The target is a flavodoxin from Atopobiaceae, a member of a family of small electron-carrying proteins.

Target sequence: MGKSVAIVYWTGTGNTEEMAQAFEAGVTEAGGTPKLVGVADFSAGEVSSYDALAFGCPAMGDEELESEEFEPVWDACKEVLGGRPVVLFGSYAWADGDWMVNWKENADAASVNVVATVTAFEAPDDDAQAALKAAAKTLVEA

The site is made mostly of loops. One runs from T11 to G14 and leads into a helix bearing N15, T16, E17 and E18. Another spans P58 to D62, and a third holds the aromatic W94, with F121, E122 and A123 completing the surface. The binder is an 88-residue minibinder with four helices.

Starting binder sequence: SELEKFRERVREQAKEVMKRIKEIEDEEKKKLAKKYVSLRNDMPDAEAIKEMLDIAEKFIDGKLTKEEFEKEAQEFVEKVIEERERRR

Folding the sequences together gives this model.
């Protein structure tokens, strides 16, 4: 049977939630068992209940993670992820996804096993949705 | 294209709004404006971002109290969310 996958995300107005929903569908299609959860309802203590995780956050501020809810949870989770495969995703509106490069570097510094990253320009179009489903398959099969 | 030109105008507006936010002396006003405008990257398209920035400018210009801004910003965010839900 497939992996249990937590999909932990923050959204302000919905782009990143649409991405999370496409990812959830992709996990199901790949034979995994997804759990879609807003970051406010997730804690690092729950990481051990899952085989794999995906984290979603749009670019905020000056190419940063959302600071009030998402970043504290991410910072705690990255220390306890172990070797669990992880996908990072989120949306942007102008830059080339610099926050994702910085986020990936932050994850790598904590030895997080990031198996894919996915970004979307504005609302996720068909190409972005296909990339999310491909990343979900990679995550399930990792 | 006309869409690309519009996106560029919105990008320039966003740069000016962010610069003005950094110059706000009232720390609570600055925090409210910064938090709101940070949503730009989670908006569905440039038209929504334009509308968001127009509201931020009214607040920066002193045309809205903090309470009026919070209400108008919340109503706008709810409108964007509802429009996405109808589109699904």
């Amino acid at each position: 049977m497939g992996k249990s996958v937590a999909i932990v995300y923050w959204t302000g107005t919905g782009n990143t939630e649409e991405m999370a929903q496409a990812f959830e569908a992709g996990v199901t299609e790949a034979g995994g068992t997804p759990k879609l959860v807003g970051v406010a309802d997730f804690s690092a203590g729950e990481v051990s209940s899952y085989d794999a995780l995906a984290f979603g956050c749009p670019a905020m501020g000056d190419e940063e993670l959302e600071s009030e809810e998402f970043e504290p949870v991410w910072d705690a989770c990255k220390e306890v992820l172990g070797g669990r495969p992880v996908v990072l995703f989120g949306s942007y509106a102008w830059a080339d996804g610099d926050w994702m490069v910085n986020w990936k570097e932050n994850a790598d510094a904590a030895s997080v096993n990031v198996v894919a990253t996915v970004t979307a320009f504005e609302a996720p179009d068909d190409d972005a949705q296909a990339a999310l489903k491909a990343a979900a398959k990679t995550l399930v099969e990792a | 294209s006309e869409l690309e030109k519009f996106r560029e105008r919105v990008r320039e507006q966003a740069k000016e709004v962010m610069k003005r936010i950094k110059e706000i002396e009232d720390e609570e006003k600055k925090k409210l404006a910064k938090k709101y405008v940070s949503l730009r990257n989670d908006m569905p398209d440039a038209e929504a971002i334009k509308e968001m920035l127009d509201i931020a400018e009214k607040f920066i210009d002193g045309k809205l109290t903090k309470e009026e801004f919070e209400k108008e910003a919340q109503e706008f965010v709810e409108k964007v969310i509802e429009e996405r839900e109808r589109r699904r």

All structures and outcomes here are computed predictions, and none has been tested by experiment. Each trial alters the current lead, meaning the best design so far, and is compared with it.

## Trial 1: A14G

Does A14G, in the binder's first helix, leave predicted binding intact?

Result: Yes, and it improves it. The alanine rests against target W94, whereas glycine only grazes the ring. Removing the methyl group may let W94 settle differently, since binder R11 now hydrogen-bonds to its backbone and binder I49 packs against it. A14G is carried forward.

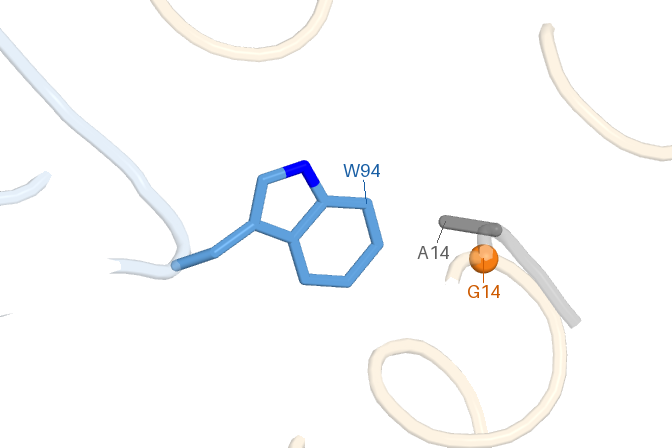
A14G beside target W94, with the old side chain in gray, the new residue in orange and the target in blue. These views use one predicted model apiece and draw its polar contacts as dashes; some don't hold up in repeat predictions, and the text doesn't count them.

## Trial 2: R11H

Is R11H a predicted upgrade over the current lead?

Result: No, it is a sideways move, and the lead stays. Histidine in helix 1 still lies against target W94, but arginine's hydrogen bond to the W94 backbone goes, as does packing by binder I49. Those contacts appear dispensable here.

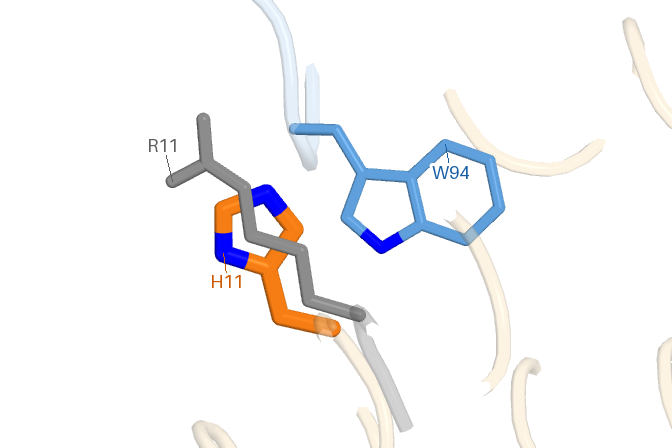
R11H next to target W94.

## Trial 3: R84Q

Does R84Q, in helix 4, tend to improve or spoil modelled binding?

Result: It spoils it badly. The arginine lies along target T13, G14 and N15, hydrogen-bonds to N15 and the T13 backbone, and forms a salt bridge with E18. With glutamine, the binder cannot be placed reliably. A shorter, neutral side chain probably cannot both span the loop and pair with the acid.

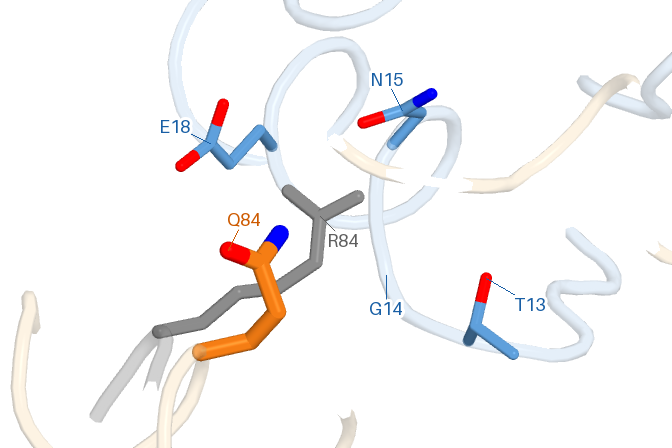
R84Q with target T13, G14, N15 and E18.

## Trial 4: R7V/D42L/I49M

Is the target expected to be bound less tightly after R7V/D42L/I49M?

Result: Yes, far less tightly, and no dependable complex emerges. In the lead, binder R7 meets target F121 and E122, and binder I49 meets W94. Binder D42, in helix 2, hydrogen-bonds to target T11, T16 and the backbone from G12 to T16. Leucine cannot make those side-chain bonds, so it is a natural suspect, though the three substitutions are not separated.

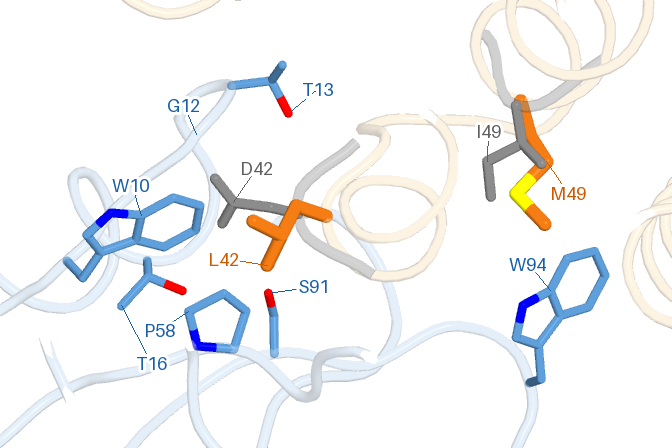
D42L and I49M laid onto the earlier design's pose, near target G12, T13, T16 and W94.

## Trial 5: A46P/R84N/E85K

What happens to predicted affinity when A46P/R84N/E85K is introduced?

Result: It falls steeply, and the binder's position becomes uncertain. In the lead, binder A46 only brushes target E122, and binder E85 has no lasting target contact. Losing R84's hold on the target's T13 loop and E18 would echo trial 3, but proline in helix 3 or the charge reversal at 85 could also contribute.

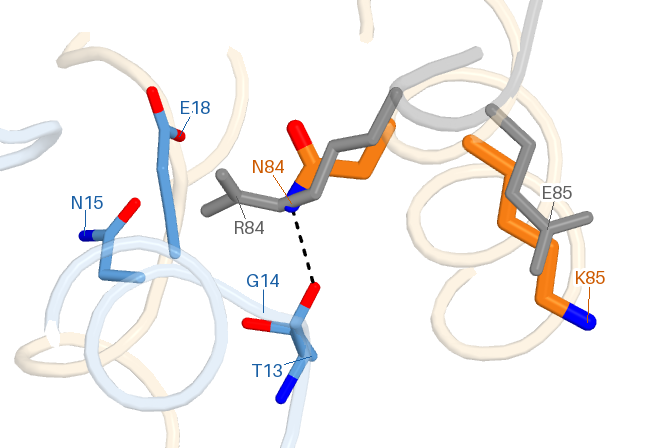
R84N and E85K with target T13, G14, N15 and E18.

## Trial 6: K22N

Does K22N, in helix 1, leave computed binding intact?

Result: Yes, and it strengthens it. The lysine has no settled partner on the target, while asparagine lightly touches D62. Elsewhere, binder R11 gains a salt bridge with target D96, and binder K15 and K34 pack against W94 and G61 respectively. Binder R7, K35 and R40 lose their respective contacts with target F121, E68 and G61. The benefit may come from this wider rearrangement. K22N joins A14G in the current lead.

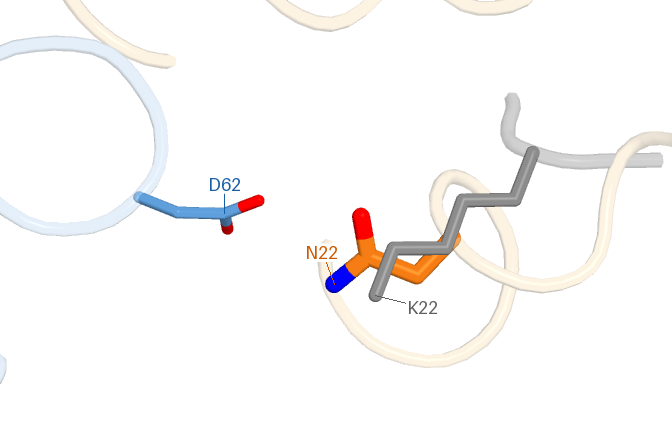
K22N beside target D62.

## Trial 7: N22P

Is N22P an upgrade for predicted binding?

Result: No, it is a downgrade. The light touch on target D62 disappears, binder R11 lets go of W94 and D96, and binder K15 leaves W94. New contacts with target F121, G61 and A123 do not compensate. Proline lacks the backbone NH that a helix uses for hydrogen bonding, so it may distort helix 1.

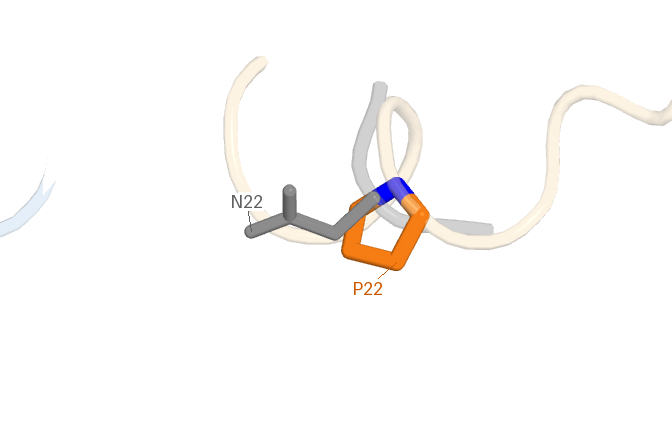
N22P, with the old binder laid onto the new pose and no target residue near enough to draw.

## Trial 8: S38N/R40G/V77I

Is S38N/R40G/V77I predicted to improve or spoil binding?

Result: It spoils it. Asparagine keeps serine's contacts with target M60 and the G61 backbone. Glycine gives up most of binder R40's packing on target W94, and isoleucine only skims target T13, where valine sat snugly. Binder R11 also shifts its hydrogen bond from the W94 backbone to that of A93. No single substitution can be blamed.

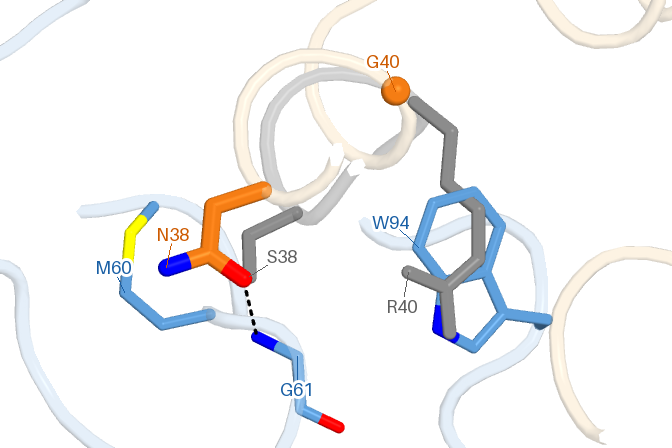
S38N and R40G with target M60, G61 and W94.

## Trial 9: R84N

Will the modelled binder hold the target less tightly after R84N?

Result: Yes, much less tightly, with no trustworthy placement. This isolates one substitution from trial 5 and shows that it suffices for a large loss. Like glutamine, asparagine presumably lacks the reach and charge to link the target's T13 loop with E18.

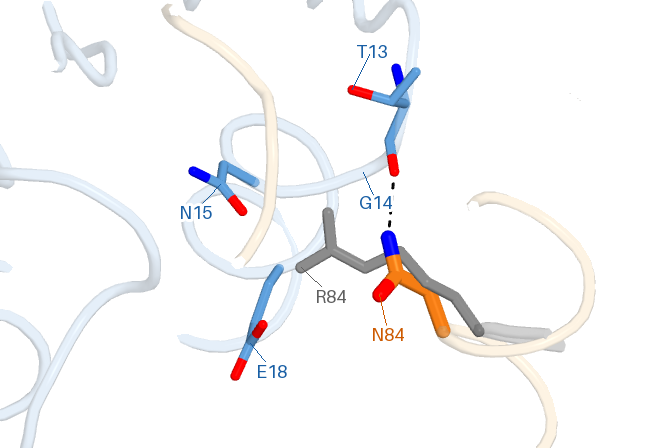
R84N facing target T13, G14, N15 and E18.

## Trial 10: N41I/D42L/V77S

What does N41I/D42L/V77S do to computed affinity?

Result: Affinity drops sharply, and the complex is no longer well defined. In the lead, binder N41 hydrogen-bonds to the backbone of target A59 and A93, D42 engages the target from T11 to T16, and V77 leans on T13. Hydrophobic side chains at 41 and 42 probably leave target backbone groups without partners, although each substitution's share is unknown.

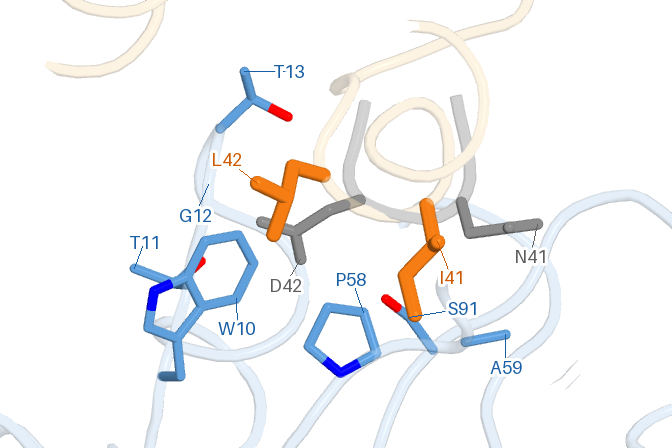
D42L and N41I laid onto the earlier design's pose, among target T11, G12, T13, A59 and S91.

## Trial 11: Q13R

Does Q13R, in helix 1, leave predicted binding intact?

Result: No, it impairs it. Neither side chain makes a consistent target contact, so direct contacts do not explain the loss. Elsewhere, binder K15, K34 and L39 lose packing on target W94, G61 and W10 respectively, while binder K35 regains its salt bridge with E68. The effect may be indirect.

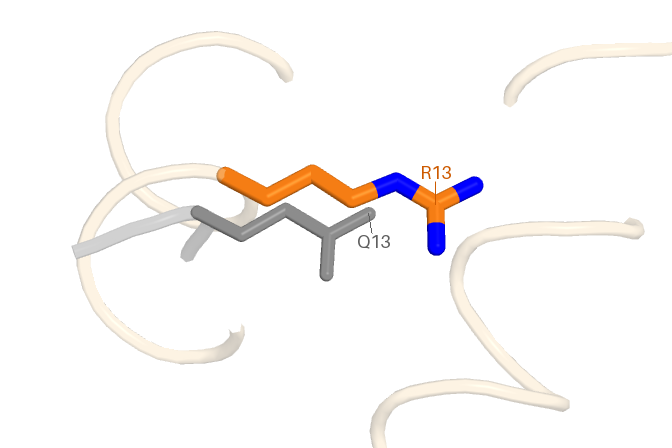
Q13R, with no target residue close enough to be shown.

## Trial 12: R7K/R11K/L39I

Is R7K/R11K/L39I an upgrade over the current lead for modelled binding?

Result: No, it is a severe downgrade that leaves the binding mode unresolved. In the lead, binder R7 and R11 pair with target E122 and D96, and binder L39 fits against W10 and G12. Lysine keeps the charge but offers fewer hydrogen bonds, and isoleucine branches closer to the backbone than leucine. Any of these seemingly conservative changes could matter.

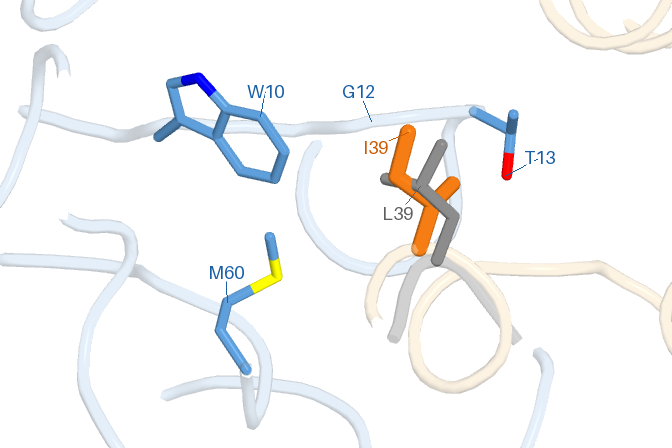
L39I with target W10, G12, T13 and M60.

## Trial 13: D42M

Does D42M tend to help or harm predicted binding?

Result: It harms it greatly, and the binder finds no convincing position. This time position 42 changes alone. Aspartate's small, charged carboxylate suits the backbone NH groups and threonine hydroxyls of target T11 to T16, much as a phosphate would. Methionine cannot reproduce that network, which likely explains the loss and supports the suspicion about D42L.

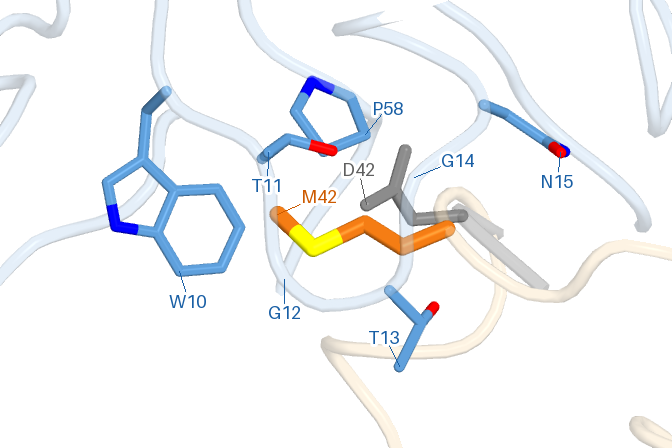
D42M laid onto the earlier design's pose, beside target W10 through N15 and P58.

## Trial 14: R7Y/S38A/M43F

Should we expect the target to be bound less tightly after R7Y/S38A/M43F?

Result: Yes, far less tightly, and the new contacts are too uncertain to read. Tyrosine cannot keep binder R7's salt bridge with target E122, and alanine lacks the hydroxyl that S38 offers the G61 backbone. Phenylalanine puts a rigid ring where the flexible M43, in a binder loop, meets target T13. Their effects cannot be told apart.

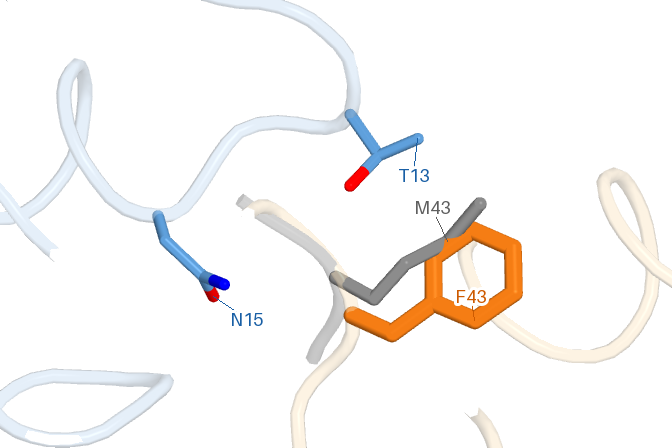
M43F beside target T13 and N15.

## Trial 15: G14Y/A46P/R84N

What happens to predicted affinity when G14Y/A46P/R84N enters the binder?

Result: It falls a long way, without a reliable bound arrangement. Binder G14 and A46 have no regular target contacts in the lead, whereas R84 holds the target's T13 loop and E18. R84N alone already causes a large loss, so we learn little about the tyrosine or proline.

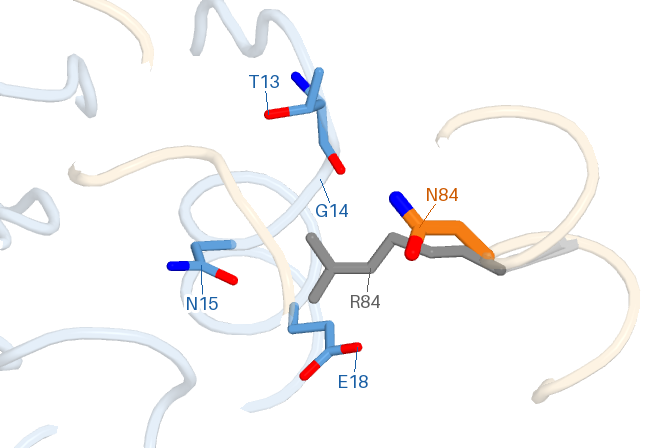
R84N laid onto the earlier design's pose, with target T13, G14, N15 and E18.

## Trial 16: I49V

Does I49V, in helix 3, leave modelled binding intact?

Result: No, it weakens it. Isoleucine just reaches target A93 and E122, and valine, one carbon smaller, no longer keeps in touch with either. The extra bulk may fill space at the interface or support the binder's own helices.

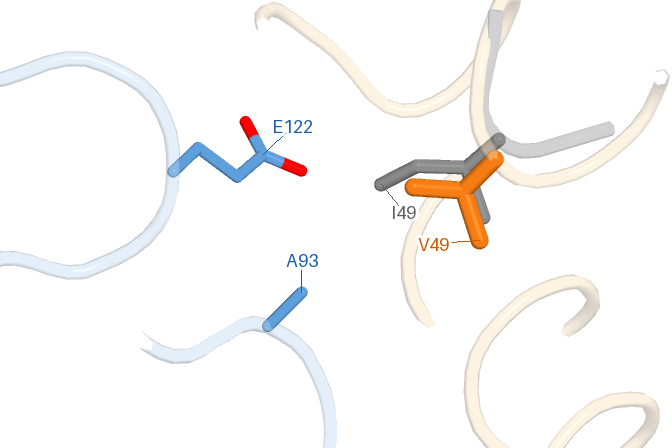
I49V with target A93 and E122.

## Trial 17: S38N

Is S38N, in helix 2, a predicted upgrade by itself?

Result: No, it is a downgrade. Serine nestles against target M60 and hydrogen-bonds to the G61 backbone, while asparagine only brushes that loop. Binder K34 also loses target G61 and D62. The larger side chain may fit awkwardly, but it keeps serine's contacts in trial 8, so its fit seems to depend on its surroundings.

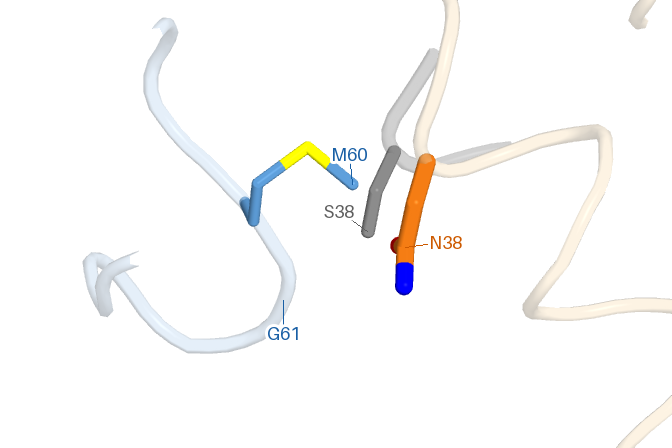
S38N beside target M60 and G61.

## Trial 18: R40Q/K50E/R84Q

Does R40Q/K50E/R84Q tend to improve or spoil computed binding?

Result: It spoils it severely, and no clear docking remains. In the lead, binder R40 lies against target W94, K50 has no stable target partner, and R84 bridges to E18. R84Q is very damaging alone in trial 3 and could account for this outcome, leaving the other two substitutions unjudged.

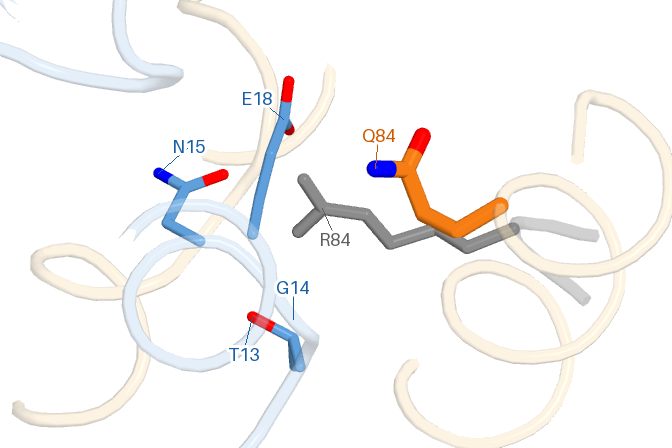
R84Q near target T13, G14, N15 and E18.

## Trial 19: R11H/R40G/A46S

Is the target predicted to be bound less tightly after R11H/R40G/A46S?

Result: No, far more tightly, and all three substitutions are carried forward. Serine adds a hydrogen bond to target E122 that alanine cannot make. Binder H11 and G40 only graze target A93 and W94, giving up the arginines' closer contacts with W94 and R11's salt bridge with D96. Meanwhile binder V37 gains packing on W94, R7 returns to F121, and the L39 backbone hydrogen-bonds to T13.

Removing two long side chains may let W94 settle against hydrophobic binder residues. Still, R11H alone is neutral in an earlier lead, R40G belongs to a losing combination in trial 8, and A46S is never tried alone, so the credit goes to the set.

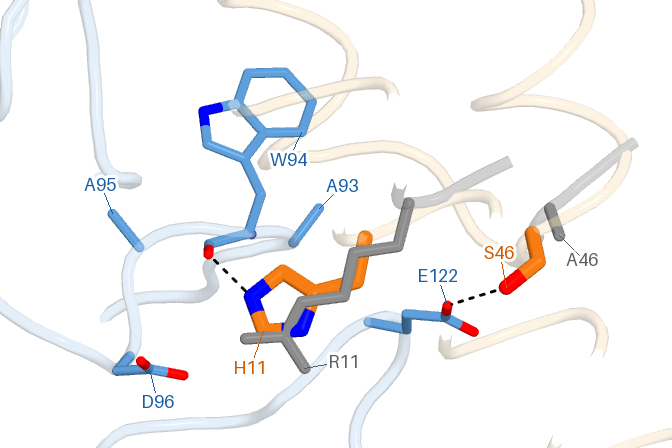
R11H and A46S with target A93, W94, A95, D96 and E122.

## What this target wants

The best design overall is A14G/K22N/R11H/R40G/A46S. It is predicted to bind far better than the starting design, and its interface is modelled with confidence.

Final binder sequence: SELEKFRERVHEQGKEVMKRINEIEDEEKKKLAKKYVSLGNDMPDSEAIKEMLDIAEKFIDGKLTKEEFEKEAQEFVEKVIEERERRR

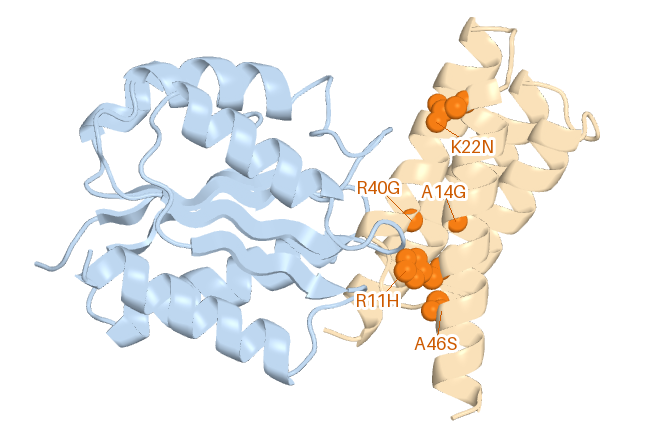
The whole final complex, with the target in pale blue, the binder in pale orange and the side chains that differ from the start as orange spheres.

The predictions most clearly favor two charged anchors at the target's T11 to E18 segment. Binder position 42 needs aspartate's ability to accept hydrogen bonds from the loop, and position 84 favors arginine, which lies along the loop and pairs with target E18. Every variant with a hydrophobic residue at 42 or a neutral amide at 84 fares far worse. Binder L39, M43, V77 and I81 pack around this loop, while N41 bonds to the backbone of target A59 and A93, though none of these is tested alone.

Around target W94, the predictions favor room and hydrophobic packing. Glycine at binder position 14 helps by itself, and H11 and G40 succeed together with S46. In the final complex, W94 is surrounded by binder K15, M18, V37, N41, I49 and L53, and isoleucine is preferred to valine at 49.

At the edges, the favored side chains are polar: serine at binder position 38 for the target's G61 backbone, asparagine at 22 for D62, and arginine at 7 with serine at 46 for E122. The predictions argue against proline at 22, asparagine at 38 and arginine at 13, the last a reminder that a binder position can matter even without a steady contact with the target.